The target is mll1393, an uncharacterized isomerase from Mesorhizobium japonicum. The site of interest is made of a short helix and several neighboring loops, which mix charged side chains with aromatic rings. The binder is a 121-residue nanobody.

Target sequence: MQTRNYLLYDVFTTERLAGNPLAVVLDCKGLDTIAMQAIAREFNLSETVFVLPPDNPKHKNRIRIFTPDYEMPFAGHPTVGSAIALAELAGESGAGIFVLEENIGPVRCAVSRHDGAAFAEFDLAKLPEPLQLEADPQAIGAALGLAPHEIGFENHRVAFWSAGVPYVTIPVANLEAAGRIRLDNQAWSELAPRKSEWAFASPYVYCRETVNHESAFHVRMIVPGTPSYEDPATGSAAAAFAGAIMHFDAPTDGISQLWIEQGLEMGRPSRIRLELTVQGGKLASARIGGHAVKVADGKLFI

Starting nanobody: ELQLVESGGGLVQAGGSLTVSCAASGFTFNRYAMGWSRQAPGKERELVAGISSGGSTYYADTVKGRFTISRDNAKNTLYLQMNSLKPEDTAMYYCARDNYGYHDYRSFDYWGQGTQVTVSG

The two are predicted to dock like this:
């Protein structure tokens, strides 16, 4: 019988028991894919990370990322959480840049302190692109349990964006409207575009009104299904949302840093930082980042 | 009113062939990926095959090369052609609607009642 140490972190938060939970299983050389998948199912969190030695000795580590059901080539909160967890485990307290090897390829992570807490960020490998959407705002509103006039604000309209994973970005009038959404999965399945030939894209609901005055937007992301579930903090959706921000708000040239609050309605408040570098009126680069905090550690008897 | 009704199961000799089918109603069939799962006595349910809304397919390693999934969107019907059957293929076969695209039986959000396939020999 072997044991493996694990860490539990809450990602996209400075407060424990908030954010998007992440299990980080250490010293995973010798575990096969079947075992990793079984352990991820046991944790039953959005994702579980398995830490391996790097193939390139200049890199920090290799990591593999699993949902309870399948392995992912890359995911946002696991990358942020792993970067912070591994830096803290090594006793590294200052700013640093290192590479995590993921199935998608090497990911450069910057770890630092921000507002007195550990912070990590990474560059988007793919900038958001618009996708064709034939959405009827009244049908979108009905599928969310909202009236048609509650869909949209200012010049913001329902759109379809992807920076790798596509999302239907849905502006709603205010916090009260956002708080009332309830996804009708059958109605959604009749109108939603596909994120692939196998699945429908998820709604990413947002409004300008925020609970925290430092936030630029309040958002909710619901994975359609029977049952549906709400994700506390969705990095890939924030990446897609950067396209909607560029299109509708048209930020001026330079670097903009925006905090996006998520997860408040489901009871896990989260904050994702989106950094936009705009040159010549166009998005030149973007970063996703956030804090993470250790919640627990333990041993797996496996 | 959403229904998936399997049929075509039965007893077949090892090495034989059998086609099971699934009639779907109560939803827009052609917008969904669909699949087959199976459960043998005393075992966990396992994925057999899946087919996307556009006709792309995948198969479990244990059936690849022997089983063929297909769909007829005009008839709202899903099929599984099973060739070179083995005693290990004996199971209750379930038609399922895929909502998440995970290529795993947990991707299915609705199932029929199943049709029994028994392979003797």
């Amino acid at each position: 019988m072997q044991t493996r140490n694990y860490l539990l972190y809450d990602v996209f938060t400075t407060e424990r028991l908030a954010g998007n939970p992440l299990a980080v299983v250490l010293d995973c050389k010798g575990l096969d894919t079947i075992a990793m998948q079984a352990i991820a199912r046991e944790f039953n969190l959005s994702e579980t990370v398995f830490v391996l030695p790097p193939d390139n000795p200049k890199h920090k580590n290799r990591i593999r990322i699993f949902t309870p059901d399948y392995e992912m080539p890359f995911a946002g909160h696991p990358t942020v959480g792993s970067a912070i967890a591994l830096a803290e485990l090594a006793g590294e307290s200052g700013a640093g840049i290192f590479v995590l090897e993921e199935n998608i390829g090497p990911v450069r992570c910057a770890v630092s302190r921000h507002d007195g807490a550990a912070f990590a960020e990474f560059d988007l490998a793919k900038l958001p692109e618009p996708l064709q959407l034939e959405a009827d705002p009244q049908a979108i509103g009905a599928a969310l349990g909202l009236a048609p006039h509650e869909i949209g604000f200012e010049n913001h309209r329902v759109a379809f964006w992807s920076a790798g994973v596509p999302y239907v970005t849905i502006p709603v009038a205010n916090l009260e409207a956002a708080g009332r959404i309830r996804l009708d999965n059958q109605a959604w399945s009749e109108l939603a575009p596909r994120k692939s030939e196998w699945a429908f894209a998820s709604p990413y609901v947002y409004c300008r009104e925020t609970v925290n005055h430092e936030s630029a937007f309040h958002v909710r992301m619901i994975v359609p299904g029977t049952p549906s579930y709400e994700d506390p903090a969705t990095g890939s959706a924030a990446a897609a949302f950067a396209g909607a921000i560029m299109h509708f708000d048209a930020p001026t040239d330079g670097i903009s840093q925006l905090w996006i609050e998520q997860g408040l309605e489901m009871g896990r408040p989260s904050r994702i930082r989106l950094e936009l570098t705009v040159q010549g009126g166009k998005l030149a680069s973007a970063r996703i980042g956030g804090h993470a905090v250790k919640v627990a550690d333990g041993k797996l008897f496996i | 009113e959403l229904q998936l009704v399997e049929s075509g199961g039965g007893l077949v000799q090892a090495g034989g062939s059998l086609t099971v089918s699934c009639a779907a109603s109560g939803f827009t069939f052609n917008r969904y990926a669909m699949g087959w799962s199976r459960q043998a006595p005393g075992k966990e349910r396992e994925l057999v095959a899946g087919i996307s809304s556009g006709g792309s397919t995948y198969y479990a390693d244990t059936v690849k090369g022997r089983f063929t999934i297909s769909r007829d969107n005009a008839k709202n019907t899903l099929y599984l052609q099973m060739n070179s059957l083995k005693p290990e293929d004996t199971a209750m076969y379930y038609c399922a609607r895929d909502n998440y695209g995970y290529h795993d039986y947990r991707s299915f959000d609705y199932w029929g009642q199943g049709t029994q396939v028994t392979v003797s020999g």

Residues are numbered sequentially along each chain, without an antibody numbering scheme. At the start, the nanobody's first binding loop, CDR1, lies against the helix carrying target Ser189 and Glu190. CDR2 meets target Glu197 and Trp198, while CDR3 spans the loops around target Asp69 and Pro224.

All structures and binding changes here come from computer predictions, and none was measured. Each mutant is compared with the working design, meaning the best variant so far.

## Thr28Ala and Arg106Ser

In CDR1, Thr28 hydrogen-bonds to target Glu190. In CDR3, Arg106 forms a salt bridge with target Asp69 but also sits near the like-charged target Arg41. This mutant shortens both side chains.

The pair is predicted to diminish binding sharply and is dropped. The nanobody can no longer be placed reliably, so there are no new contacts to read. Losing polar links in separate loops may be the cause, but neither mutation can be blamed individually.

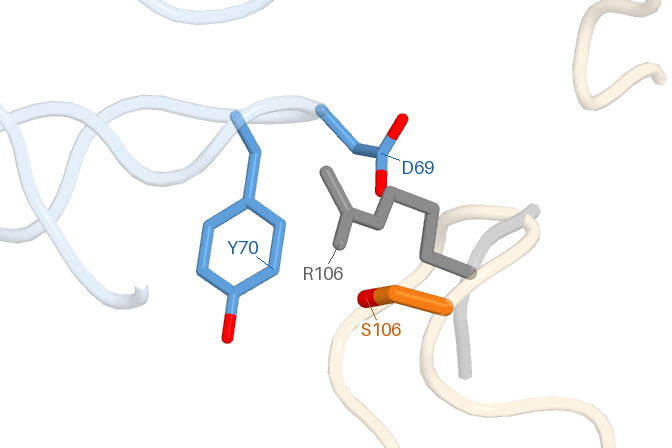
Arg106Ser near target Asp69 and Tyr70, with the old binder laid onto the new pose; the old side chain is gray, the new one orange and target residues blue. These views use one predicted model apiece and draw its polar contacts as dashes; the text counts only contacts that most of the models share.

## Ser52Tyr and Asp104Lys

Ser52 in CDR2 nestles against target Glu197 and Trp198, hydrogen-bonding to the glutamate, and here it becomes a bulky tyrosine. Asp104 in CDR3, close to the likewise negative target Asp69, has its charge reversed.

Computed binding goes down steeply, leaving no trustworthy pose, and the starting design stays. Tyrosine may be too large for the serine's space, although the lysine could also be responsible.

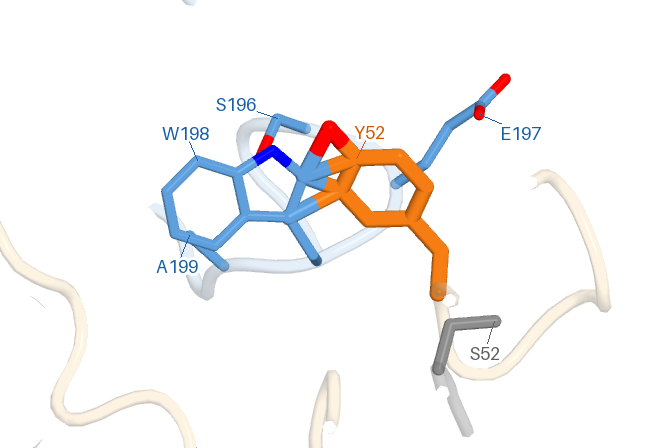
Ser52Tyr beside target Ser196, Glu197, Trp198 and Ala199.

## His103Pro and Arg106His

Both mutations fall in CDR3. Proline replaces His103, which rests on target Trp198, and histidine replaces the arginine paired with target Asp69.

This combination is predicted to be damaging and is set aside. Its position on the target is uncertain. Proline restricts the backbone and histidine is mostly uncharged, so either loop shape or charge could matter.

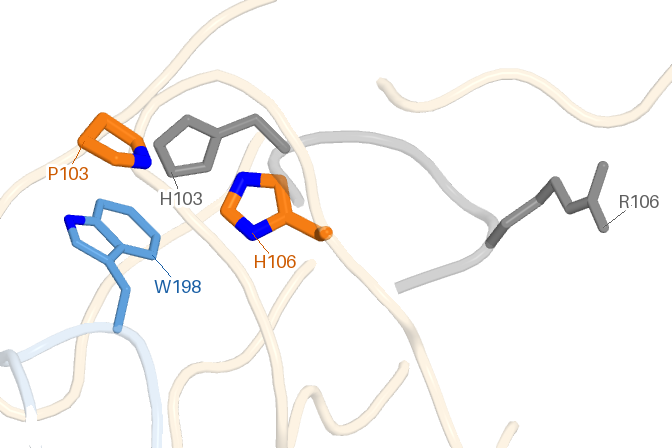
His103Pro and Arg106His with target Trp198, the old binder overlaid on the new pose.

## His103Tyr and Arg106Pro

The same positions change again. This time the histidine against target Trp198 becomes a larger aromatic residue, and proline takes the place of the salt-bridging arginine.

The modelled interface improves greatly, making this the working design. The nanobody shifts, with Pro106 now lying against target Trp198 and Tyr103 only grazing target Trp198 and Ala199. Binder Asn99 moves its hydrogen bond from the backbone of target Pro224 to that of Thr226, and binder Tyr100 reaches target Asn185, while CDR1 gives up some contacts.

Proline rings often pack well on tryptophan, and a stiffer loop may help, but the gain belongs to the pair. Evidently the salt bridge from position 106 is dispensable in this setting.

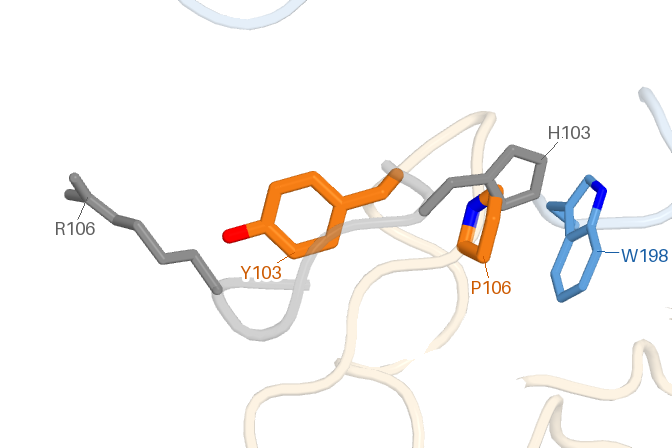
His103Tyr and Arg106Pro with target Trp198, the old binder overlaid on the new pose.

## Tyr102Ile

In the shifted pose, Tyr102 of CDR3 leans on target Val223 and Tyr229. Isoleucine offers a shorter, branched and wholly nonpolar side chain.

The swap is predicted to be severely damaging, so tyrosine stays. Ile102 touches target Val223, Pro224 and Gly225 but loses Tyr229. Elsewhere, CDR1 gains hydrogen bonds, while binder Arg31 leaves target Phe200 and binder Ser53 loses its bond to target Arg194. Hydrophobic contact alone seems insufficient at position 102, which may need reach or a polar tip.

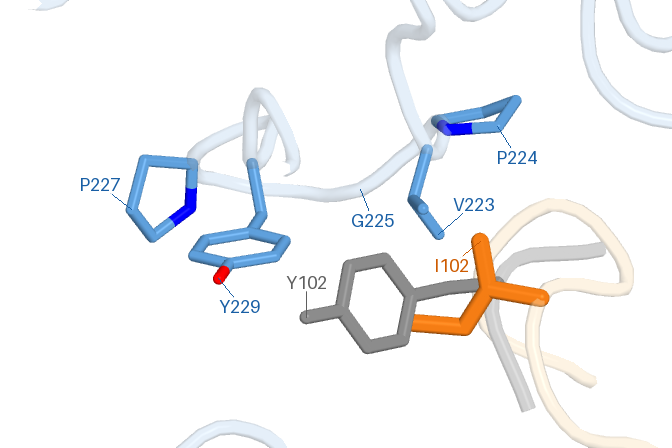
Tyr102Ile among target Val223, Pro224, Gly225, Pro227 and Tyr229.

## Tyr102Arg

The same tyrosine, still against target Val223 and Tyr229, now gives way to a long, flexible, positively charged arginine.

Computed binding goes up, and Arg102 joins the working design. It lies along target Pro224 and hydrogen-bonds to the backbone of target Pro224 and Pro227. Arginine's tip is a good donor to carbonyl oxygens, which plausibly outweighs the packing that binder Asp104 loses with target Lys195 and Ala199. Isoleucine's side chain cannot form such bonds.

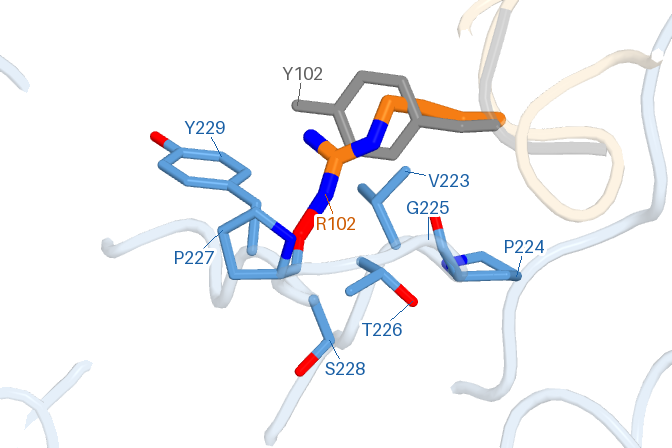
Tyr102Arg beside the target loop running from Val223 to Tyr229.

## Gly55His

Gly55 in CDR2 has no lasting contact with the target. Histidine adds a ring where there was no side chain.

The mutation is predicted to be tolerated without benefit and is not kept. His55 just brushes target Glu197, and binder Tyr58 comes off target Trp198. The position seems too peripheral for the ring to contribute.

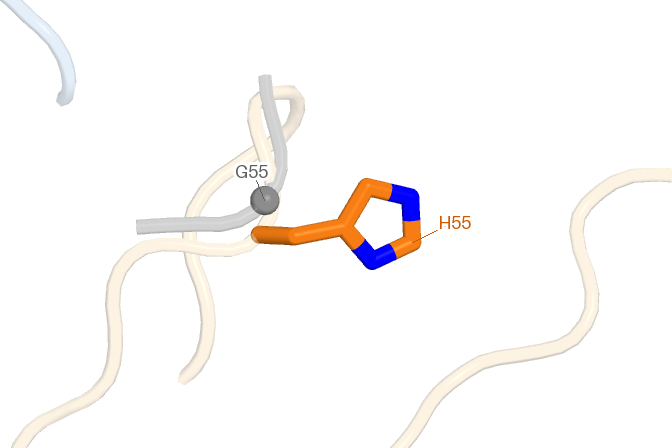
Gly55His, with no target residue close enough to draw.

## Ser107His

Ser107 follows the proline in CDR3 and makes no consistent target contact. Histidine is larger but still polar.

Computed binding holds level, and serine remains. His107 also finds no steady partner, which probably explains the result. Binder Asp104 regains contact with target Lys195 to no apparent effect.

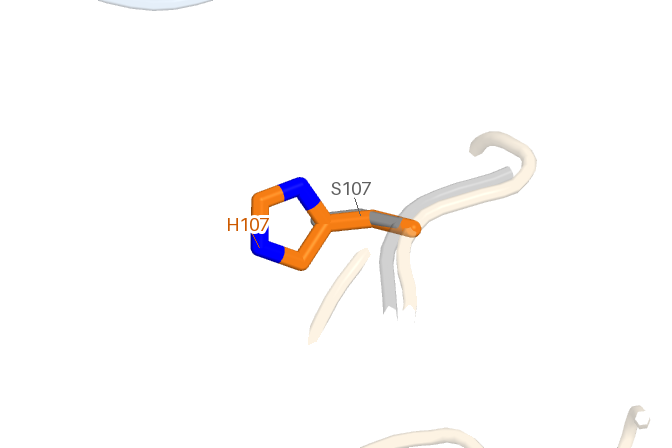
Ser107His, with no target residue within drawing range.

## Ser107Gln

Glutamine replaces the same unengaged serine, offering a neutral amide on a longer arm.

The modelled interface fares about as before, so the working design is unchanged. Gln107 does not settle onto the target. Other contacts adjust, with binder Arg102 meeting target Val223 and binder Tyr58 leaving target Trp198, but these shifts appear to matter little.

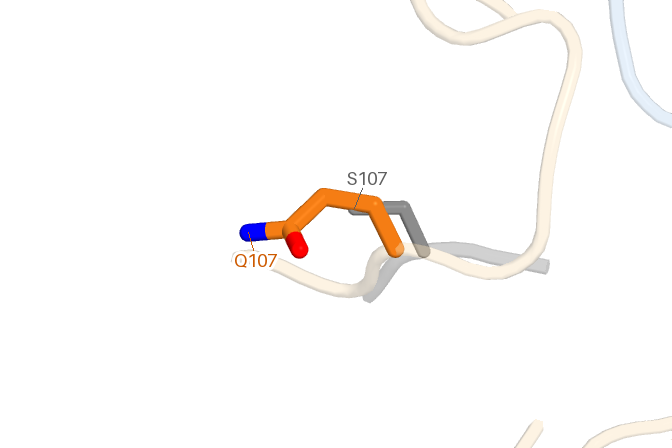
Ser107Gln, with no target residue near enough to show.

## Ser107Arg

Next, arginine takes the place of Ser107, bringing more length and a positive charge to a position without a regular partner.

This is predicted to boost binding slightly, and it is carried forward. Arg107 forms a salt bridge with target Asp69, the residue that binder Arg106 engaged at the start. Reach combined with charge probably distinguishes it from histidine and glutamine.

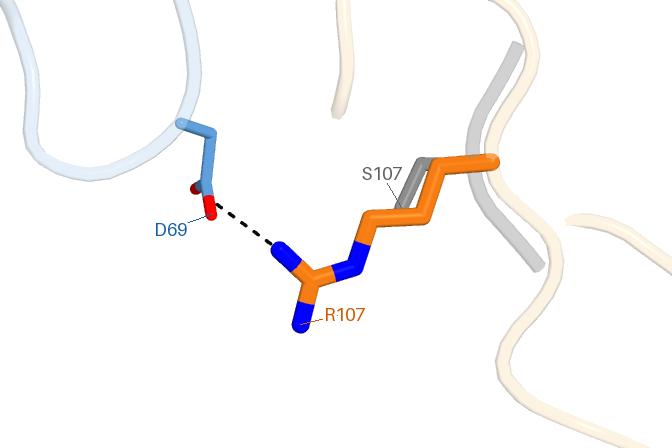
Ser107Arg with target Asp69.

## Gly26Glu

Gly26 in CDR1 makes only glancing contact with target Gln186. Glutamate introduces a negative side chain there.

The change is predicted to be neutral and is left out. Glu26 likewise only skims target Gln186, suggesting that this edge of the interface has room but little for an acid to grip. Binder Arg107 also comes near the positive target Arg41.

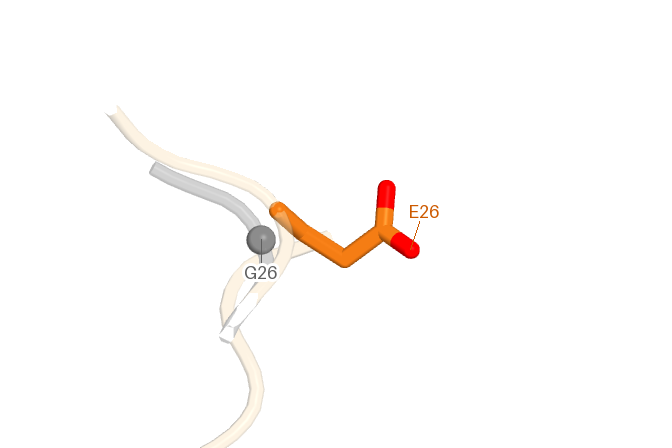
Gly26Glu, with no target residue close enough to appear.

## Tyr105Phe

Tyr105 in CDR3 sits against target Asp69 and Tyr70 and hydrogen-bonds to the aspartate. Phenylalanine keeps the ring and removes the hydroxyl.

Computed binding hardly moves, and tyrosine is retained. Phe105 loses target Asp69 but stays on Tyr70, so the hydroxyl's bond appears to add little, perhaps because water can satisfy the aspartate equally well.

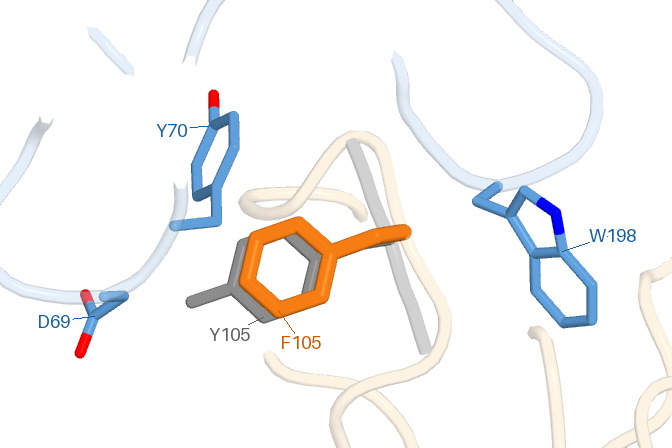
Tyr105Phe with target Asp69, Tyr70 and Trp198.

## Gly50Asp

Gly50, at the base of CDR2, lightly touches target Trp198. Aspartate adds both bulk and negative charge.

The modelled interface deteriorates badly, with no dependable pose, and glycine stays. A likely reason is that the carboxylate crowds the tryptophan's space, where it would also be costly to shield from water.

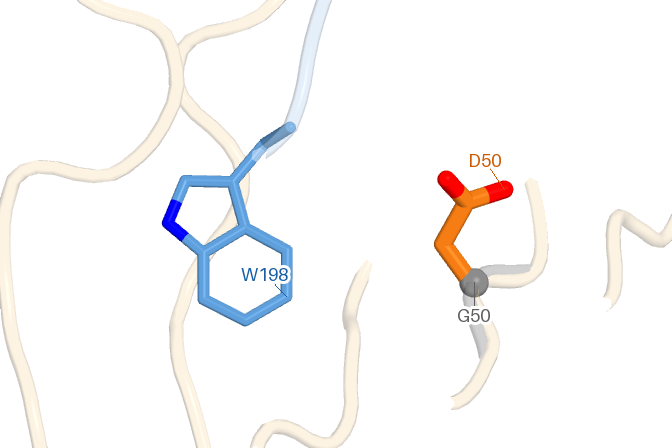
Gly50Asp with target Trp198, the old binder overlaid on the new pose.

## Ser53Gln

Ser53 in CDR2 is now only marginally in touch with target Arg194 and Glu197. Glutamine lengthens the side chain while keeping it polar.

Predicted binding is essentially unchanged, and the mutation is not adopted. Gln53 rests against target Arg194, but contact between such flexible side chains may be worth little.

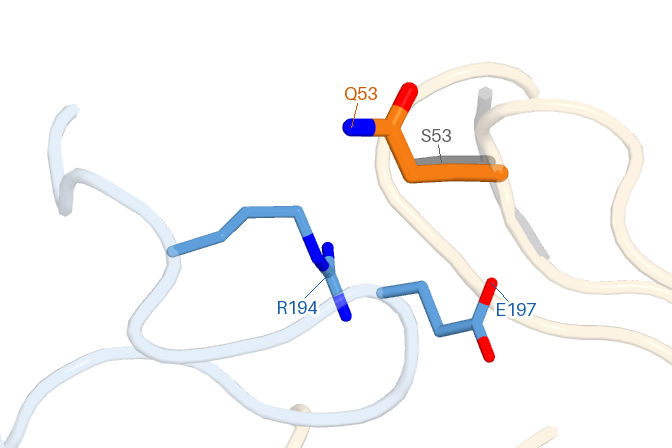
Ser53Gln with target Arg194 and Glu197.

## What this target wants

The best design overall carries Tyr102Arg, His103Tyr, Arg106Pro and Ser107Arg, all in CDR3. It is predicted to bind far better than the start, with a confidently modelled interface.

Final nanobody: ELQLVESGGGLVQAGGSLTVSCAASGFTFNRYAMGWSRQAPGKERELVAGISSGGSTYYADTVKGRFTISRDNAKNTLYLQMNSLKPEDTAMYYCARDNYGRYDYPRFDYWGQGTQVTVSG

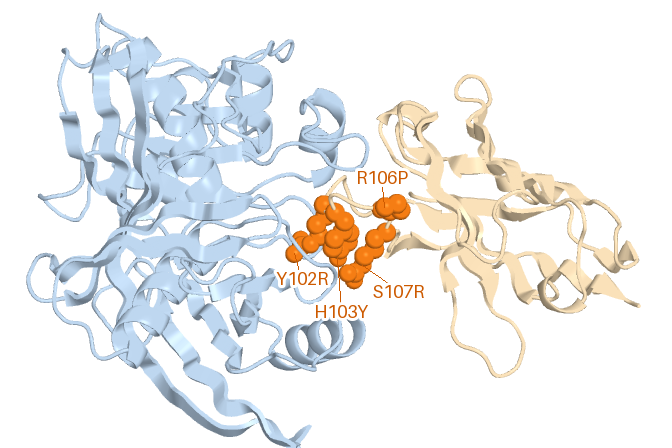
The whole final complex, with the target pale blue, the binder pale orange and the side chains that differ from the start as orange spheres.

The predictions favor compact residues around target Trp198: binder Ala33, Gly50, Ser52 and Pro106, the last tested only alongside Tyr103. They also favor a long hydrogen-bond donor at binder position 102 for the backbone of target Pro224 and Pro227 and, more mildly, a long positive side chain at 107 for target Asp69.

The rest of the modelled interface is largely polar and aromatic. Binder Thr28, Arg31 and Tyr32 hydrogen-bond to the target helix, Asn99 and Tyr100 meet target Gly225 and Thr226, and either tyrosine or phenylalanine at 105 covers target Tyr70. The mutations tried at binder positions 26, 53 and 55 make little difference.

The predictions argue most clearly against aspartate at binder position 50 and isoleucine at 102. Bulk at 52, proline at 103 and loss of the hydroxyl at 28 also deserve caution, though each was tried only with a second mutation.